Client: The target is a PssE/Cps14G family polysaccharide biosynthesis glycosyltransferase from Bacteroidales, possibly one domain of it.
Target sequence: MIFITVGTQPQLFKRLFDEIVRLVENGTIMDDIVAQTGFNSVNSDKIKTFDFIPSQQLLEYVNKADLIVSHGGTGSIIPALKLGKKVIGIPRLSKFGEHINDHQMDLINQLSAEGFIIPIYDIKELGPKIIESINFVPKKFVSGQSEIISKISEFINNN
Starting binder, a minibinder of 89 residues: SEGQVERDLYLFVELAPDKSGEVDSHFFFIKNSKDEAELGQNILNFLEWAYAVSIDKAKNSKDPRKREIGKYLIKQLKKYIDKVKRIMQ

Computed backbone of the complex, before any changes:
Amino acid sequence: MIFITVGTQPQLFKRLFDEIVRLVENGTIMDDIVAQTGFNSVNSDKIKTFDFIPSQQLLEYVNKADLIVSHGGTGSIIPALKLGKKVIGIPRLSKFGEHINDHQMDLINQLSAEGFIIPIYDIKELGPKIIESINFVPKKFVSGQSEIISKISEFINNN
Amino acid sequence: SEGQVERDLYLFVELAPDKSGEVDSHFFFIKNSKDEAELGQNILNFLEWAYAVSIDKAKNSKDPRKREIGKYLIKQLKKYIDKVKRIMQ
């Protein structure tokens, strides 16, 4: 099963859903697809959709998935990485009206450079990258909790 | 004291186990901050989120111990938020 999630931003992520529908309807993708669509409309009987779901139900779908296709939100990607899941990350971009800025690009660039995710910047790559993901082995995500807590404490106490 | 901030943050992580990866998401941005201004802002974002979670636990947890921990952390996190805001001016 492929799980798709686009966050809760009010801007549409239309280029993602248009491409997913195209790939499903032309038979390129045969996998079961479940999508958290937010404000987007998805016109295909072959895709199970939810507009918004509680965080616990989101995590249940992430745990069931063989592949996650996600916007560039940490709230979507980091839980998947902690479960050792394969993630294709697609940043929402301001030039397409998908976000007020391009900050999702920074997260996608950082995570892909470290070997955690497969990045997509051109939506036409989605089909080929889904196929490529079969053999992708993501780097294990490990939280440095004690180091970060110390860093916060130092910032607060040394200023 | 220096140890107090660390103890309070560990207490918060115990109060709100990171089921959805929200703590690790904030910590990822803190770790990868490119300068002191970005570090300050990322720390503030985490503390403000943690403050809101502590309010929710203080009001809505069915465990009386967690409600008391939430009340304690509301006070501590407000103090730390105010200090970070002063550091950032």

Consultant: Both the structures and the binding effects discussed here are computed estimates, and no experiment has tested them.

Client: The first trial is L9F, in the binder's helix 1. What does Leu9 touch, and in the computational model, does the swap tighten or loosen the complex with the target?

Consultant: Leu9 rests against the target's Ile149 and Ile152, a greasy patch. The swap loosens the modelled complex, by a wide margin, so the reference stays as it is. The model finds no dependable placement for the variant, so there are no new contacts to read. Phe is also nonpolar, so the likely problem is fit: the shape of the side chain seems to matter here.

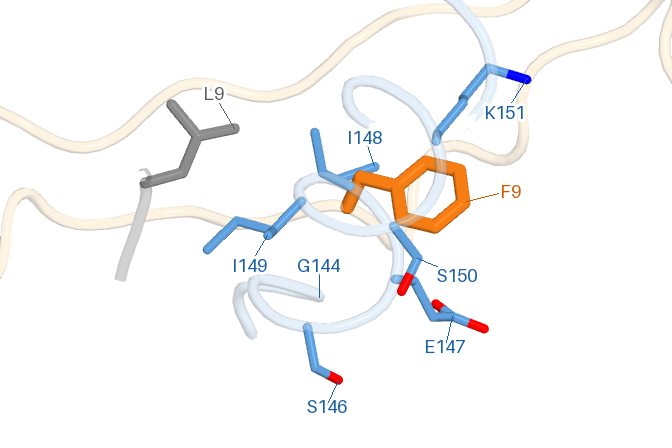
L9F, with the old side chain in gray, the new one in orange and target residues including Ile149 and Ser146 in blue; the variant is laid onto the earlier design's pose. These views use one predicted model apiece and draw its polar contacts as dashes; a bond that most other predictions lack is treated as absent in the text.

Client: Next, F46L in helix 3. Phe46 lies against the target's Ile152. What's the effect of the swap on predicted binding?

Consultant: Negative, and strongly so; the reference keeps Phe46. Again the model settles on no reliable pose. Leu is still nonpolar but smaller and has no ring, so it probably covers Ile152 less well.

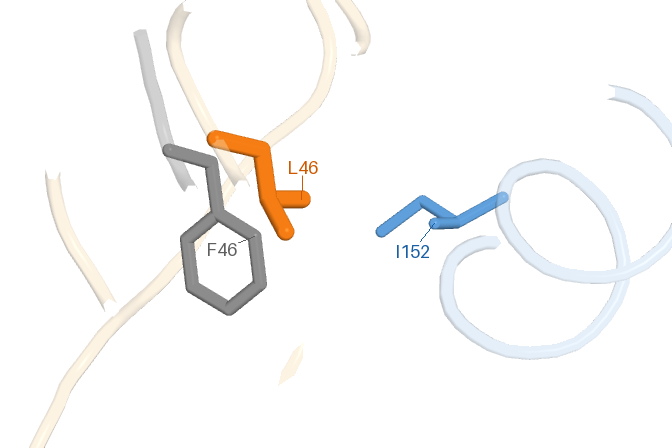
F46L beside the target's Ile152, with the variant laid onto the earlier design's pose.

Client: E36L, also in helix 3. Glu36 only grazes the target's Phe155. Is the variant worse at binding the target than the reference?

Consultant: Yes, it is predicted to be worse, a plain loss rather than a drastic one. Glu36 stays. A Leu near Phe155 sounds attractive on paper, but the variant has no trustworthy pose, so the contacts can't explain the result.

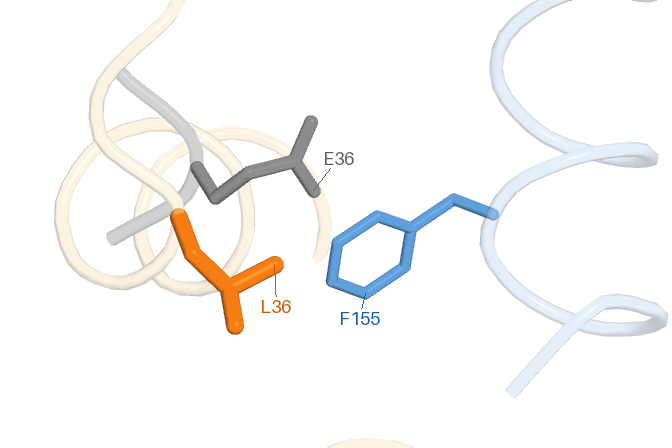
E36L near the target's Phe155, with the variant laid onto the earlier design's pose.

Client: G21D, at helix 2. Gly21 has only slight contact with the target's Ile78 and Pro79. Is the variant worse at binding than the reference?

Consultant: No, the two are predicted to be comparable, and the reference is unchanged. Asp21 lies against Pro79 and forms a salt bridge with the target's Lys82. Meanwhile the binder's Asp18 loses both its salt bridge and its backbone hydrogen bond to that same Lys82, while Phe27 gains contact with Ile152. One acid seems to replace another as a partner for Lys82, which may be why little is gained.

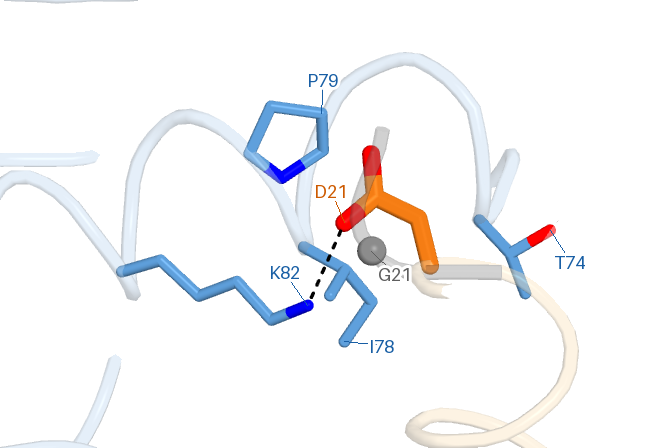
G21D near the target's Thr74, Ile78, Pro79 and Lys82.

Client: Back to position 9, with L9I. Leu9 still sits on the target's Ile149 and Ile152. In the model, does this swap tighten or loosen the complex?

Consultant: It loosens the predicted complex, again by a wide margin, and Leu9 remains. No dependable pose emerges. Ile has the same atoms as Leu but branches closer to the backbone, so greasiness and size alone can't account for the loss. Side-chain shape is the likelier issue, which also fits the Phe result.

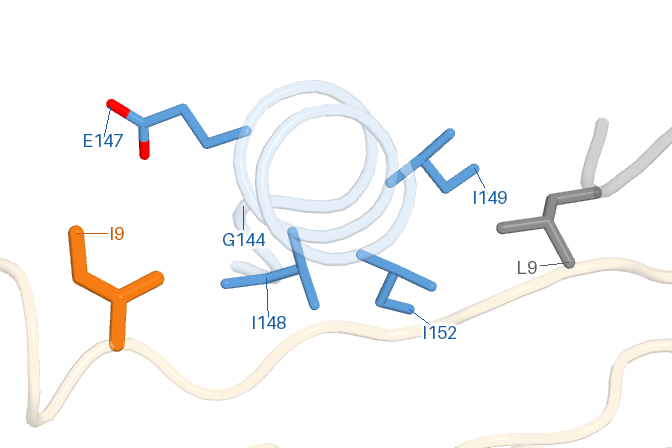
L9I near the target's Ile148, Ile149 and Ile152, with the variant laid onto the earlier design's pose.

Client: Two swaps together: S25E in helix 2 and Y80W in helix 4. Ser25 touches the target's Thr74 and hydrogen-bonds to its backbone; Tyr80 lies on Ile156. What's the effect on predicted binding?

Consultant: Neutral, so neither swap is carried forward. Glu25 still touches Thr74 but loses the hydrogen bond, and Trp80 still covers Ile156. Elsewhere, Asp18 loses its links to Lys82, and Asp24 trades its packing against Lys82 for contact with Ile78. Phe27 reaches Ile152 and Phe29 reaches Gln110. These gains and losses may offset one another, but the pair can't be separated.

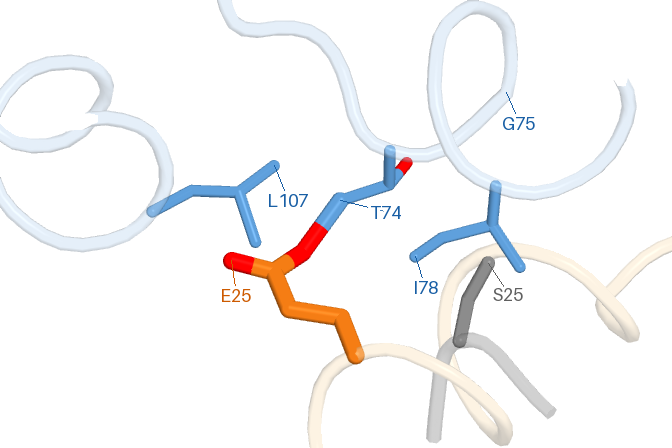
S25E near the target's Thr74, Gly75, Ile78 and Leu107.

Client: G21A. Gly21 has that same slight contact with the target's Ile78 and Pro79. Is this variant worse at binding the target than the reference?

Consultant: No, it is predicted to be better, and G21A joins the reference. Ala21 now rests on Ile78. The binder's Phe28 also picks up Glu114 and Phe116, and Phe29 picks up Asp106. These come despite Asp18 losing its links to Lys82 and Asp24 its packing there. A small nonpolar side chain plausibly suits Ile78, whereas Asp at this position brings charge and no net gain.

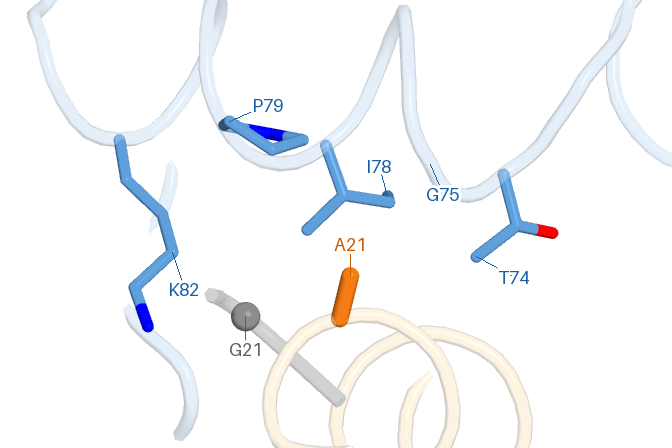
G21A near the target's Thr74, Ile78, Pro79 and Lys82.

Client: K31E in helix 2 reverses a charge. Lys31 lies along the target's Ile148. Is the variant worse at binding than the reference?

Consultant: No, they're comparable in the predictions, and Lys31 stays. Glu31 keeps the contact with Ile148. Both side chains have a carbon portion that can lie against a nonpolar neighbor, which may be why the charge reversal costs so little.

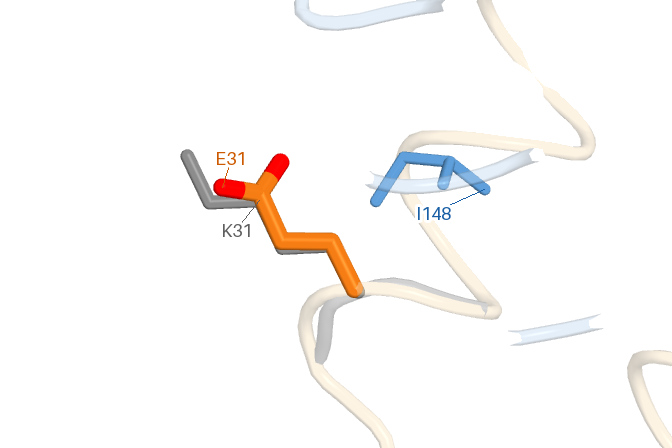
K31E against the target's Ile148.

Client: K83H in helix 4. Lys83 touches the target's Ile156 and hydrogen-bonds to its backbone. In the model, does the swap tighten or loosen the complex?

Consultant: Neither; the predicted strength is about the same, so the reference keeps Lys83. His83 preserves both the contact and the hydrogen bond, which probably explains the tie.

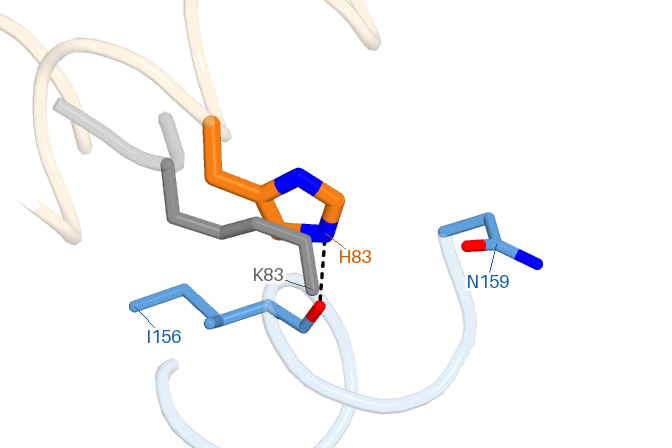
K83H near the target's Ile156 and Asn159.

Client: Y10K in helix 1. Tyr10 lies over the target's Ser146 and Ile149. What's the effect on predicted binding?

Consultant: Positive, and Y10K joins G21A in the reference. Yet Lys10 leaves Ser146 and only brushes Ile149. Nearby, Glu6 gains contact with Ser150, and Asp24 gains a hydrogen bond to Gln145. The local contacts shrink, so they don't explain the gain; at most, it suggests the aromatic ring isn't needed here.

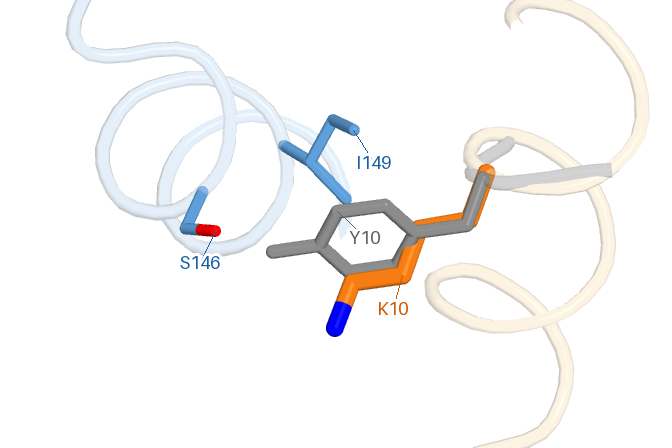
Y10K near the target's Ser146 and Ile149.

Client: G40A in helix 3. Gly40 makes marginal contact with the target's Phe155. Is the variant worse at binding the target than the reference?

Consultant: No, it is predicted to be equivalent, and Gly40 stays. Ala40 does rest on Phe155, and the binder's Ile30 reaches Lys151. The added nonpolar surface is small, perhaps too small to register.

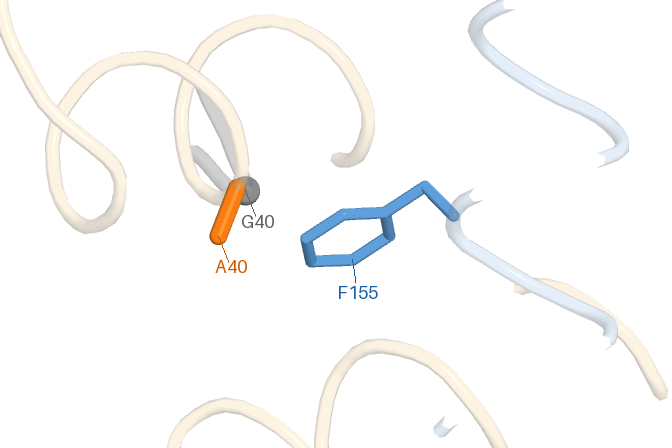
G40A beside the target's Phe155.

Client: S25D. In the current reference, Ser25 simply sits against the target's Thr74. Is the variant worse at binding than the reference?

Consultant: Yes, worse by prediction, so Ser25 stays. Asp25 hydrogen-bonds to Thr74, and Phe28 gains Leu107. But Ala21 loses its contacts with Ile78 and Pro79, and Asp24 no longer touches Phe141. The new polar contact probably doesn't repay that lost packing.

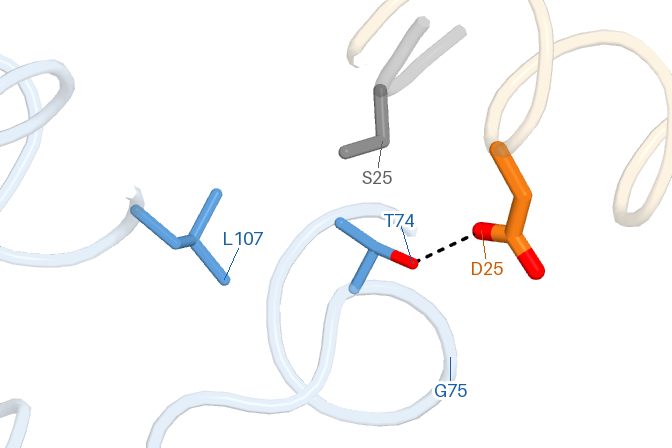
S25D near the target's Thr74, Gly75 and Leu107.

Client: L39F and I43F together, both in helix 3. Leu39 covers the target's Lys151 and Phe155; Ile43 covers Ile152 and Phe155. In the model, does the pair tighten or loosen the complex?

Consultant: It loosens the predicted complex, and both swaps are dropped. Oddly, contacts increase: Phe39 adds Ile152, and Phe43 adds Ile156. Glu6 gains a backbone hydrogen bond to Ser153, Lys10 meets Ile149, and Lys83 hydrogen-bonds to the backbone of Asn159. Only Phe27's contact with Ile152 disappears. The contacts don't explain the loss; two bulkier rings may be hard to accommodate, but neither swap can be blamed alone.

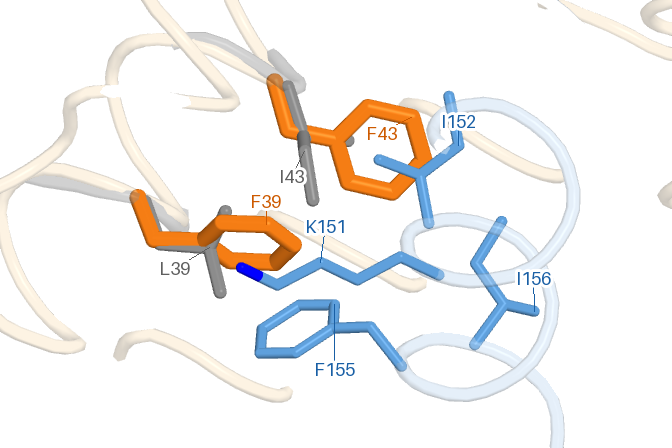
L39F and I43F near the target's Lys151, Ile152, Phe155 and Ile156.

Client: N32D in helix 2. Asn32 lies against the target's Glu114. What's the effect on predicted binding?

Consultant: Negative, a plain loss, so Asn32 remains. Asp32 gains a hydrogen bond to Gln110, but its negative charge sits close to Glu114, which is also negative. Repulsion between them is the likely cost.

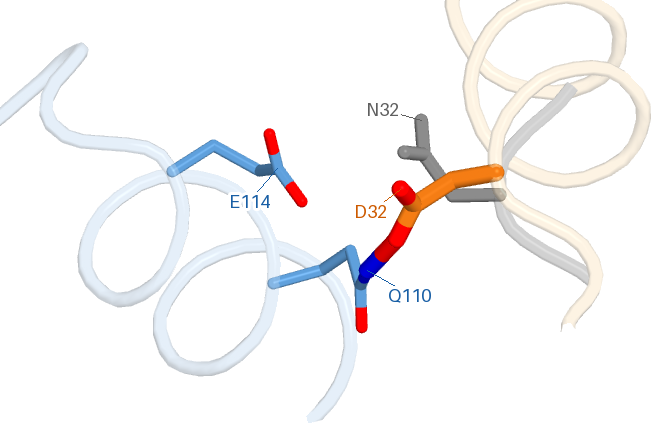
N32D near the target's Gln110 and Glu114.

Client: F27Y and F28L together, in helix 2. Phe27 touches the target's Gln145, Ile148, Ile149 and Ile152; Phe28 touches Gln110, Leu111, Glu114, Phe116 and Phe141. Is the double variant worse at binding the target than the reference?

Consultant: No, it is predicted to be better, and both swaps are carried forward. Tyr27 now meets Gly144, Glu147 and Ile148, while Leu28 keeps only Gln110 and Leu111. Glu2 gains a backbone hydrogen bond to Asn157, Lys10 reaches Ile149, and Val23 reaches Gln145. On the other side, Glu6 loses Ser150, and Asp24 its hydrogen bond to Gln145. Tyr's polar hydroxyl may suit the more polar surroundings, but the contacts don't settle the matter, and the credit can't be divided.

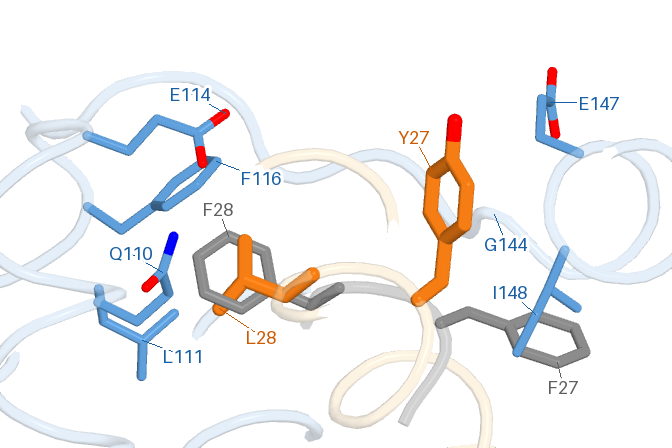
F27Y and F28L near target residues including Gln110, Leu111, Gly144, Glu147 and Ile148.

Client: E22D in helix 2. Glu22 makes only a glancing contact with the target's Thr74. Is the variant worse at binding than the reference?

Consultant: No, the predictions put them level, and Glu22 stays. Asp22 has the same faint contact and the same negative charge, so a tie is unsurprising.

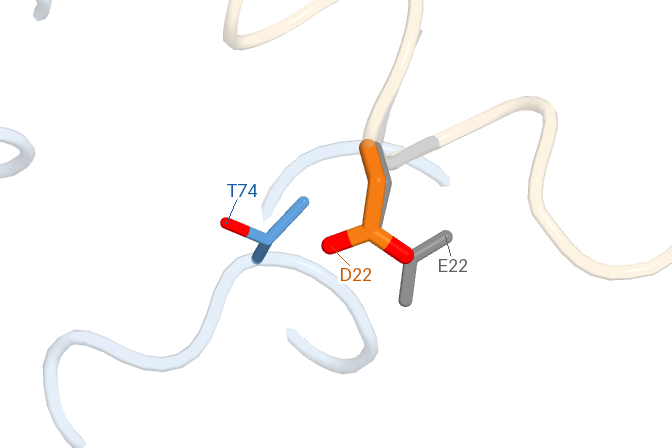
E22D near the target's Thr74.

Client: Which design is the overall best, then?

Consultant: The reference carrying G21A, Y10K, F27Y and F28L. It is predicted to bind far better than the starting design.
Final binder: SEGQVERDLKLFVELAPDKSAEVDSHYLFIKNSKDEAELGQNILNFLEWAYAVSIDKAKNSKDPRKREIGKYLIKQLKKYIDKVKRIMQ

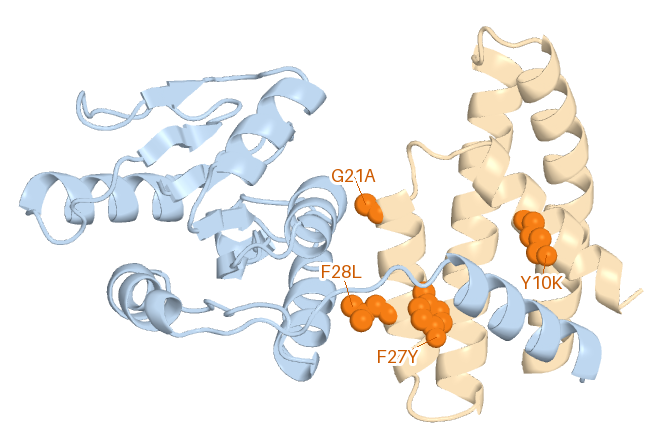
The whole final complex, with the target in pale blue, the binder in pale orange and the side chains that differ from the start as orange spheres.

Client: So what does this target want from a binder?

Consultant: The predictions favor a nonpolar core against the target's Ile148, Ile149, Ile152, Phe155 and Ile156. Leu9 and Phe46 look least replaceable: Phe or Ile at 9, and Leu at 46, each bring a large predicted loss. Leu39 and Ile43 cover Phe155 and Ile152, and enlarging both to Phe is unfavorable, though only the pair is tested. At 36, keep Glu rather than Leu.

Around that core, small and polar side chains have their places. Ala21 suits Ile78 better than Gly or Asp does. Ser25 sits well by Thr74; Asp there is predicted to hurt, while Glu is tested only alongside Y80W, with no net change. Asp24, never varied, pairs with Lys82 in the final model. Near Glu114, keep Asn32 neutral and avoid Asp. Lys31 forms a salt bridge with Glu114 in the final model, but its swap to Glu is neutral in an earlier reference, so its charge is not a proven need.

Tyr27 and Leu28 are favored as a pair, and Lys10 over Tyr10, though contacts don't fully explain either gain. Positions 22, 40 and 83 tolerate the swaps tried. The broader lesson is that more contacts don't guarantee a better prediction: fit and charge matter too.